# A Small Binder on an Arginine-Rich Surface: Questions and Answers

## The starting design and how it sits

The target is a DUF4326 domain-containing protein from a Poribacteria bacterium. The binder is a 66-residue minibinder. Every structure and every outcome here is computed by a prediction model; nothing is measured in the laboratory.

Target sequence: MQTLRSDTDTLHTSDDGRYTIRVVKRQRTKPLPDGARYVGRPTALGSRFKLKDASDEARAATISTFAEDFADEGAWEPKRAERVAELLAELRETGELTLACWCAPKACHADVISEYLLTRA

Starting binder sequence: SIDNLIKKVKKNDYITEKLVDLTDKYFKGKLDFEMLSDKEYDKYFEEFLKNNPKDYKMLEKKLKAQ

The two are predicted to dock like this:
């Protein structure tokens, strides 16, 4: 997976270039574009691990904890498994996804989800 | 009750997203959702719903239509 961070978005691309996932920041003043999928709490793909402070170290630790939690697919609740299957099917069919969270372009749990989906597309 | 509505909303990601949007707007974007605990999320949802009965009814109707 290749990752490119701009001032506003993060773009993840599969190694073969066939699939892309864009992570956008949910903005208070504008609705999400059609097709964008909110992955923050308390949705099925929201991270249960809150950010302790604004430091880069805290952000990295929170993301790492989410990655360990997300890697245990046997522990997923049914609604998470369903949501992941839906997103993977959409990615395979259209070649692209847009995920929305509060953190972009900073690193966040949506990057972990993006890697999972791109490696399995 | 408000607690029961929140539990039902959390079972539908599209309605959850609506509740998140409305709550964020009610608090004028001052909430840092990345730093909130699950209890704080629920507390802010409850406060929003207590003060916005029209939105409460609208969310309740959306749950019944789905």

The target's surface is crowded with positive charge: Arg26, Arg28, Arg41 and Arg59 all meet the binder. Between them lie greasier spots, chiefly Tyr38, Pro42, Leu51 and Trp102. The binder answers with helix 2, the loop after it, and the start of helix 3. On helix 2, Glu17 and Asp21 form salt bridges with the target's Arg26, Thr16 rests on Pro42 and Thr43, and Val20 sits against Tyr38 and Trp102. In the loop, Phe33 touches Trp102 and Glu34 pairs with Arg59. On helix 3, Asp38 pairs with Arg41.

Each round makes one change to the best design so far, called the reference. A change is carried forward only if it yields a new reference.

## The middle of helix 2

What happens when the side chain between the target's Tyr38 and Trp102 shrinks? The change is V20A, and the valine touches both of those rings.

V20A is predicted to diminish binding, so the reference stands. The model gives no reliable placement for the variant, so its contacts can't be read. A likely reason is that alanine is too small to cover the two rings.

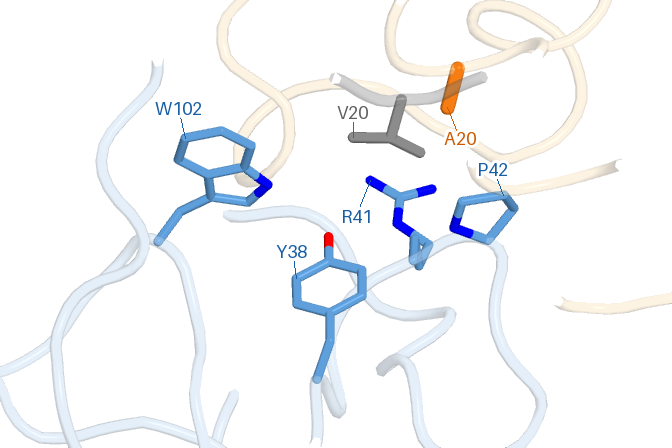
Close-up of V20A with the old side chain in gray, the new one in orange, and the target's Tyr38, Arg41, Pro42 and Trp102 in blue. Here and below, any dashes link polar atoms that lie close in one sampled model; some don't hold up in repeat predictions, and the text doesn't count them.

What if the same side chain grows instead? V20I replaces the valine beside Tyr38 and Trp102 with a larger greasy residue.

The change is predicted to leave binding about where it was, and it is not kept. Ile20 reaches Arg26 and Pro42 as well as the original pair, but Glu17 no longer rests against Arg26 and Glu34 loses its backbone pairing with Leu51. Gains and losses may roughly cancel.

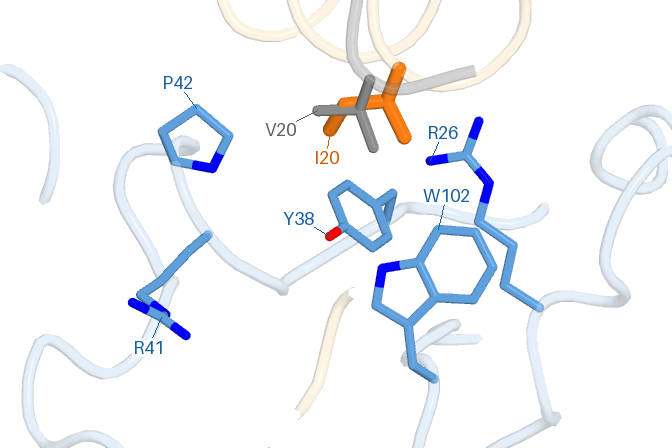
Close-up of V20I with the target's Arg26, Tyr38, Arg41, Pro42 and Trp102.

Does Glu17 need its charge? It forms a salt bridge with the target's Arg26 and also touches Tyr38. E17L keeps a similar size but removes the charge.

Binding is predicted to weaken, and the glutamate stays. The variant's pose is too uncertain to interpret, but leucine cannot form a salt bridge with Arg26, which probably matters.

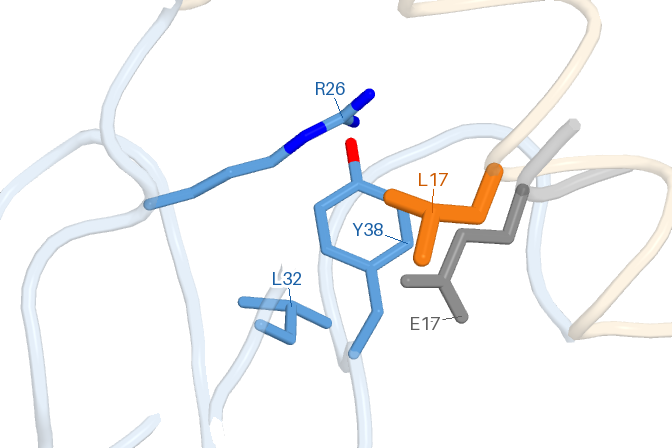
Close-up of E17L with the target's Arg26, Leu32 and Tyr38.

With so many arginines nearby, would an acid suit position 20? V20D puts a negative charge where valine meets Tyr38 and Trp102.

V20D is predicted to diminish binding, and valine remains. No dependable contacts emerge. The likely trouble is a charged group placed against aromatic rings, where a greasy side chain fits better.

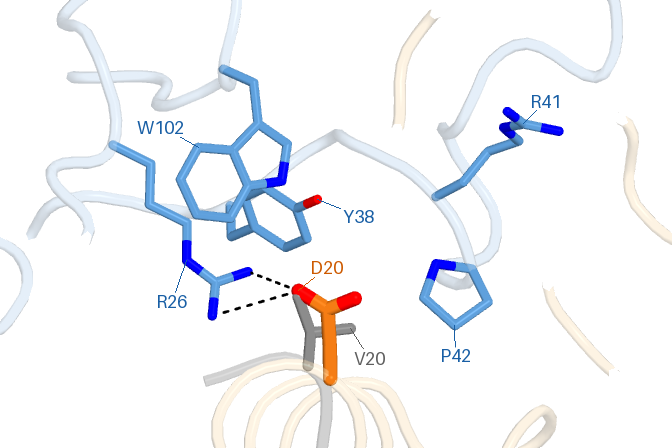
Close-up of V20D with the target's Arg26, Tyr38, Arg41, Pro42 and Trp102.

Does the length of an acid matter at the start of the helix? Asp13 touches the target's Thr43, and its side chain hydrogen-bonds to the backbone of Ala44. D13E keeps the charge and lengthens the side chain.

The prediction shows no real difference, so the aspartate stays. The new glutamate's contacts are not resolved with confidence; the shared negative charge may be why little changes.

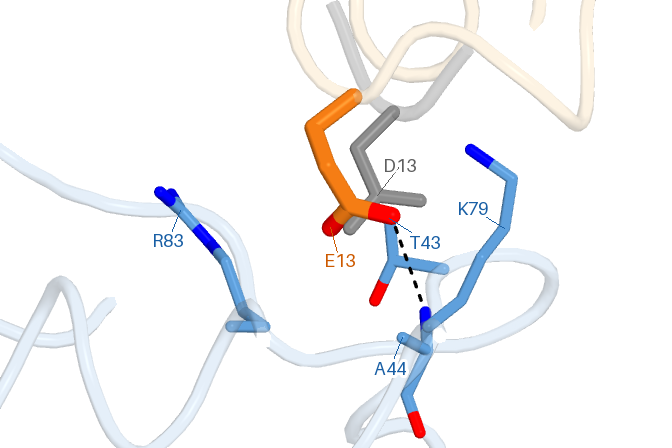
Close-up of D13E with the target's Thr43, Ala44, Lys79 and Arg83.

## The connecting loop

How much rests on Glu34? It forms a salt bridge with the target's Arg59, touches Leu51 and Cys103, and pairs backbone to backbone with Leu51. The change is E34T.

The variant is predicted to bind less well, and the reference is unchanged. Its placement is unclear, but threonine is shorter and uncharged, so it cannot replace the salt bridge with Arg59.

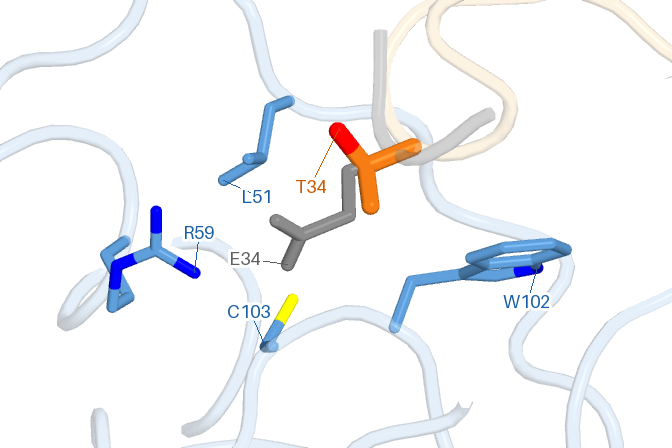
Close-up of E34T with the target's Leu51, Arg59, Trp102 and Cys103.

Could a large side chain find something to hold near the target's Arg28? Gly29 makes only slight contact there. G29Y adds a bulky aromatic ring.

This change is predicted to diminish binding, and glycine is retained. No trustworthy contacts appear for the tyrosine. Perhaps the loop relies on glycine's small size and flexibility.

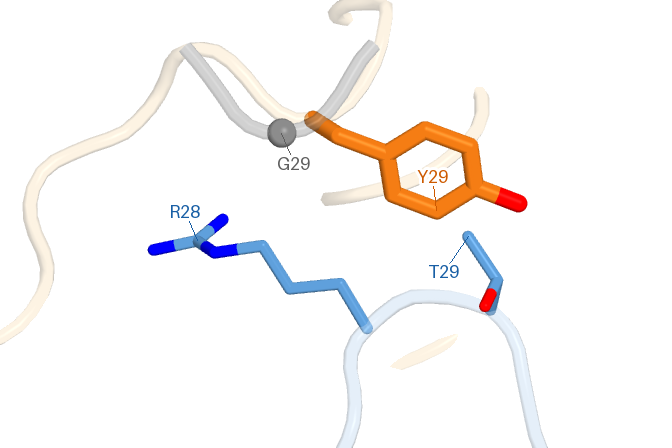
Close-up of G29Y with the target's Arg28 and Thr29.

## The start of helix 3

What if a salt bridge is traded for a neutral side chain? Asp38 pairs with the target's Arg41. D38N keeps nearly the same shape but removes the charge.

D38N is predicted to boost binding, and it becomes part of the reference. Asn38 hydrogen-bonds to Arg41, and elsewhere the backbone of Leu31 gains a hydrogen bond to Arg28. Losing a salt bridge would not normally be expected to help, so the contacts explain this result only in part.

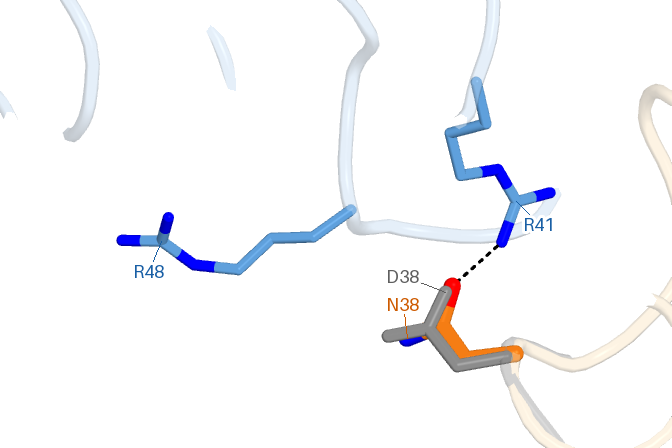
Close-up of D38N with the target's Arg41 and Arg48.

Next to it, does Tyr41 need its ring? The tyrosine lies against the target's Arg41. Y41K exchanges it for a long, positively charged chain.

Binding is predicted to suffer, so tyrosine stays. The lysine's position is not settled, but setting a positive charge near an arginine invites repulsion, and the aromatic surface is gone.

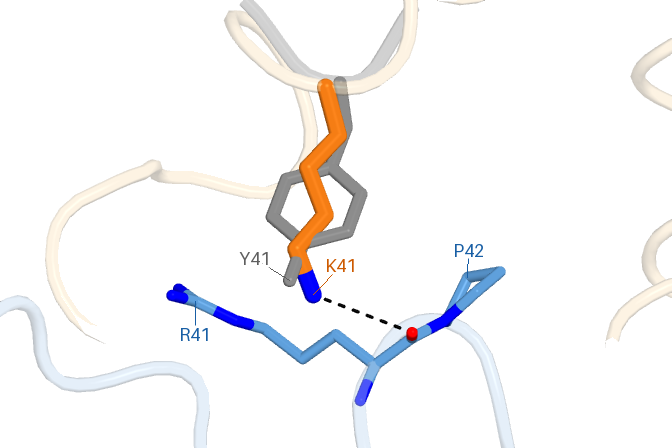
Close-up of Y41K with the target's Arg41 and Pro42.

## The far end of helix 2

Is Asp24 there for its charge or merely for its bulk? In the current reference it forms a salt bridge with the target's Arg28 and touches Trp102. D24L offers grease instead.

The model expects weaker binding, and the aspartate is kept. There is no firm pose to examine, but leucine cannot answer the charge of Arg28, a plausible cause.

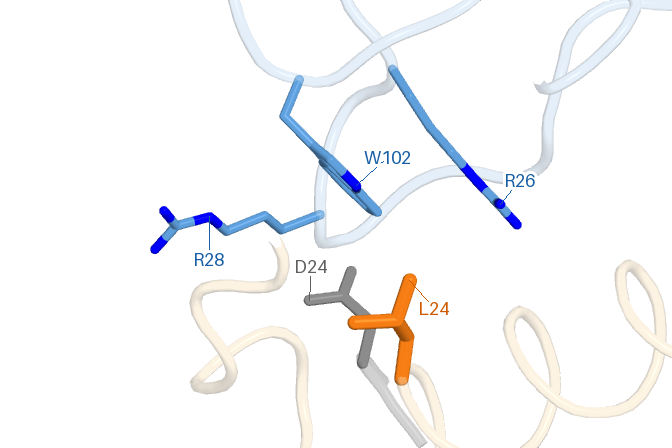
Close-up of D24L with the target's Arg26, Arg28 and Trp102.

One turn earlier, Asp21 forms a salt bridge with the target's Arg26. What if that acid becomes an aromatic ring, as in D21F?

D21F is predicted to boost binding, and it joins D38N in the reference. Phe21 lies against Arg26, Thr29, Lys30 and Pro31, while Glu17 newly touches Leu32. Broader contact seems to outweigh the lost salt bridge, and Glu17 still offers Arg26 a negative charge.

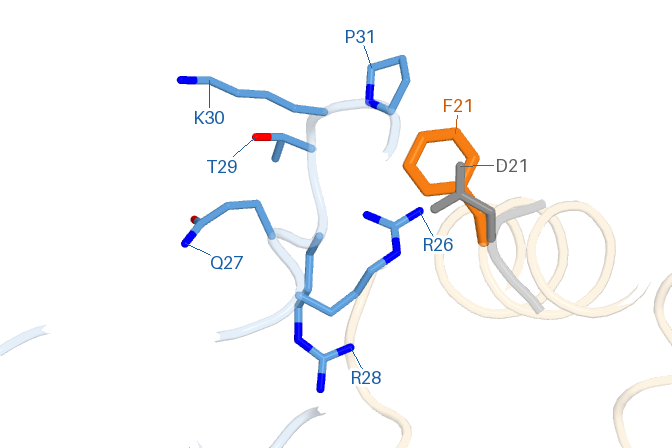
Close-up of D21F with the target's Arg26, Gln27, Arg28, Thr29, Lys30 and Pro31.

## The loop beside Arg41 and Trp102

Can a tiny addition matter where contact is slight? Ser37 only grazes the target's Arg41 and Lys50. S37T adds a single methyl group.

S37T is predicted to diminish binding severely, and serine stays. With no reliable pose and so little contact to begin with, the interface does not explain the size of the drop; crowding is one possibility.

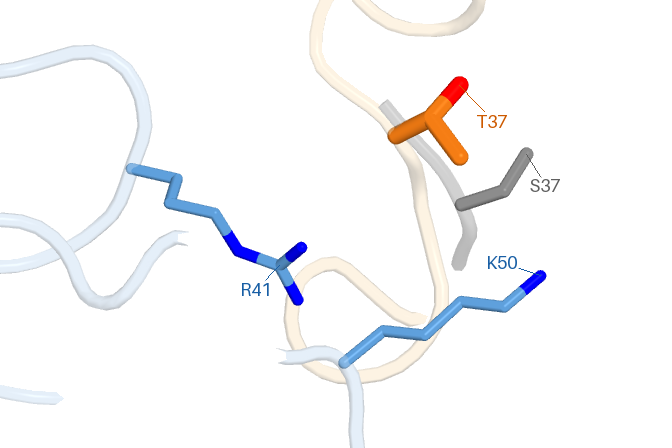
Close-up of S37T with the target's Arg41 and Lys50.

What does a hydroxyl do to the ring at position 33? Phe33 rests on the target's Trp102, and its backbone hydrogen-bonds to Arg41. F33Y keeps the ring and adds a polar group.

The change is predicted to weaken binding, so phenylalanine remains. Tyr33 keeps both contacts, and Asp24 gains one with Trp102, but Asn38 loses its hydrogen bonds to Arg41 and to the backbone of Arg48. Those losses may account for the result.

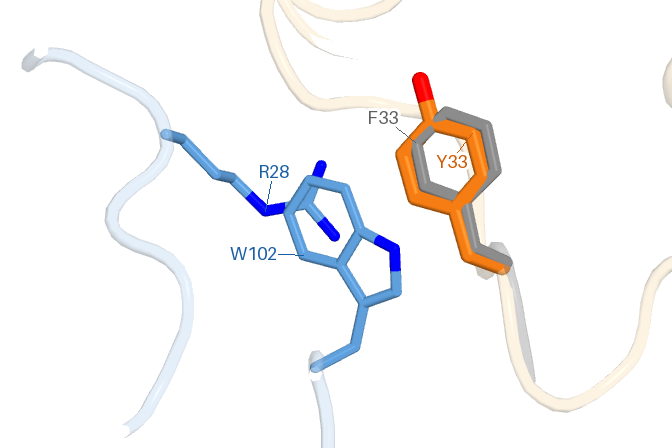
Close-up of F33Y with the target's Arg28 and Trp102.

## Helix 2 once more

How much room is there at Thr16, which sits on the target's Pro42 and Thr43? T16R introduces a long, charged side chain.

Binding is predicted to fall sharply, and threonine is retained. The variant gives no clear contacts. Both the bulk and the added positive charge, on a surface already rich in it, could be at fault.

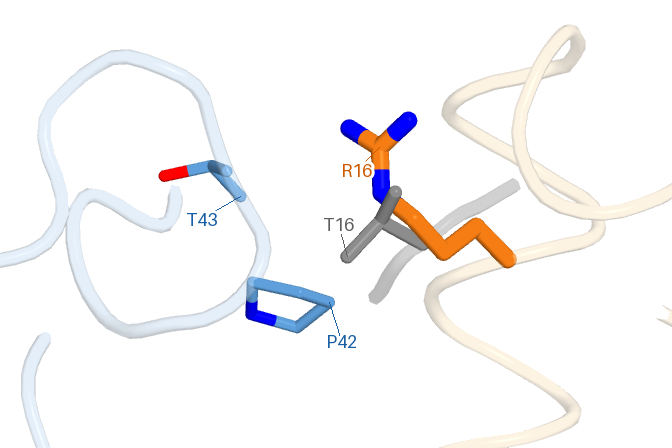
Close-up of T16R with the target's Pro42 and Thr43.

Does position 21 need a ring, or will any greasy side chain do? Phe21 touches Arg26, Thr29, Lys30 and Pro31 of the target. F21L tests the point.

F21L is predicted to diminish binding, and the phenylalanine stays. Leu21 keeps only Arg26, and Glu17 loses its touch on Leu32. The smaller, non-aromatic side chain apparently covers too little.

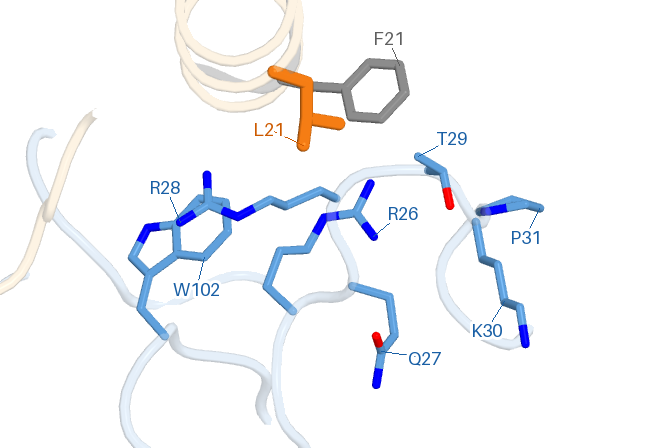
Close-up of F21L with the target's Arg26, Gln27, Arg28, Thr29, Lys30, Pro31 and Trp102.

Would an uncharged but large residue suit position 16? T16Y sets an aromatic ring where threonine meets Pro42 and Thr43.

Again the predicted loss is large, and threonine holds its place. The tyrosine's contacts cannot be trusted, but since it carries no charge, bulk looks like the likelier problem here.

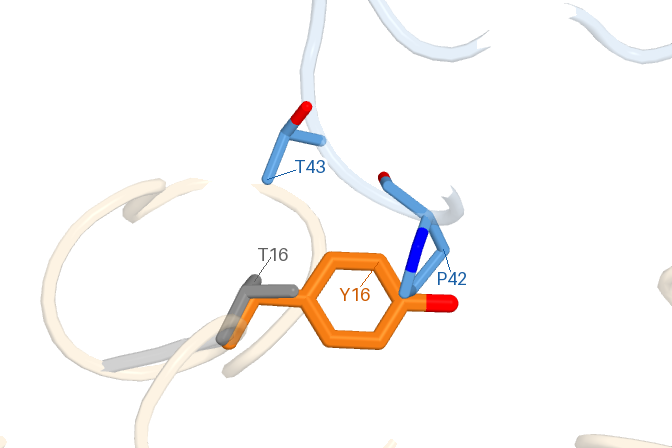
Close-up of T16Y, with the variant laid onto the earlier design's pose, and the target's Pro42 and Thr43.

Now that Phe21 is in place, is Glu17 still needed? It keeps its salt bridge with the target's Arg26 and touches Leu32 and Tyr38. E17L is tried again in this new setting.

A steep drop in binding is predicted, and the glutamate stays. The pose is once more unclear. With Asp21 gone, Glu17 is the remaining acid paired with Arg26, which may make its loss costlier.

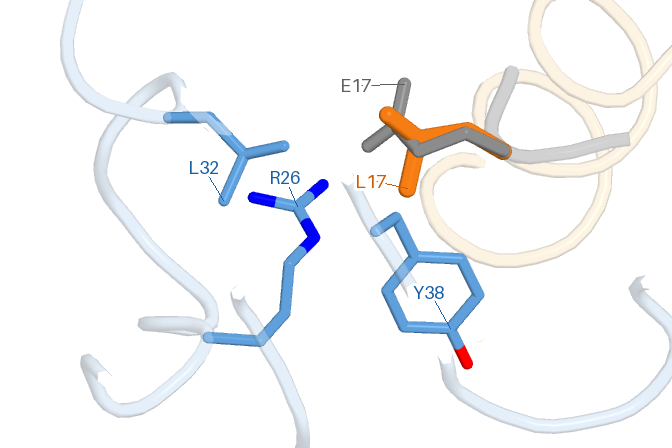
Close-up of E17L in the later reference with the target's Arg26, Leu32 and Tyr38.

## The ring facing Trp102

What about a larger ring at position 33? Phe33 still touches the target's Trp102, with its backbone bonded to Arg41. F33W widens the aromatic surface.

F33W is predicted to boost binding strongly, and it enters the reference. Trp33 keeps both contacts. Around it, Glu17 touches Arg26, and Asp24 gains contact with Trp102 and a hydrogen bond to the backbone of Thr29, though Phe21 loses Arg26. A bigger aromatic face against Trp102 is the likely reason.

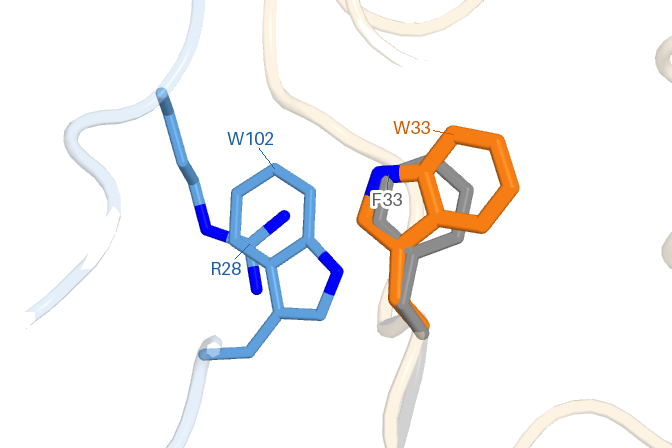
Close-up of F33W with the target's Arg28 and Trp102.

The overall best design is therefore the start plus D21F + F33W + D38N, predicted to bind far better than the original.

Final binder sequence: SIDNLIKKVKKNDYITEKLVFLTDKYFKGKLDWEMLSNKEYDKYFEEFLKNNPKDYKMLEKKLKAQ

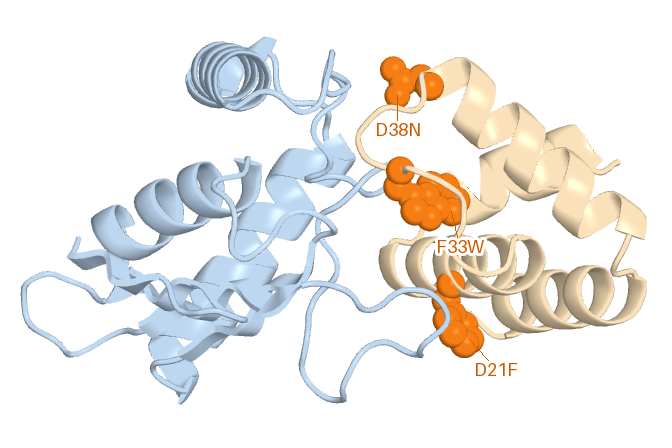
The whole final complex, with the target pale blue, the binder pale orange, and the side chains that differ from the start shown as orange spheres.

## What this target wants from a binder

The predictions favor acids where arginines wait: Glu17 for Arg26, Asp24 for Arg28, and Glu34 for Arg59. Leucine or threonine in their place is predicted to cost binding. Charge is not a universal answer, though, since Asp21 gives way to phenylalanine and Asp38 to asparagine. Position 13 tolerates either acid.

They also favor aromatic rings at 21, 33 and 41. Position 21 prefers phenylalanine to leucine, and position 33 prefers tryptophan to phenylalanine, with tyrosine less suitable. Position 20 wants a mid-sized greasy side chain, valine or isoleucine, rather than alanine or aspartate.

What to avoid is bulk at Thr16 and Gly29, lysine at Tyr41, and even a small addition at Ser37, though the reason there remains unclear. Many of the poorer variants lack a dependable pose, so their explanations are inferences, and whether any of these designs really binds is unknown.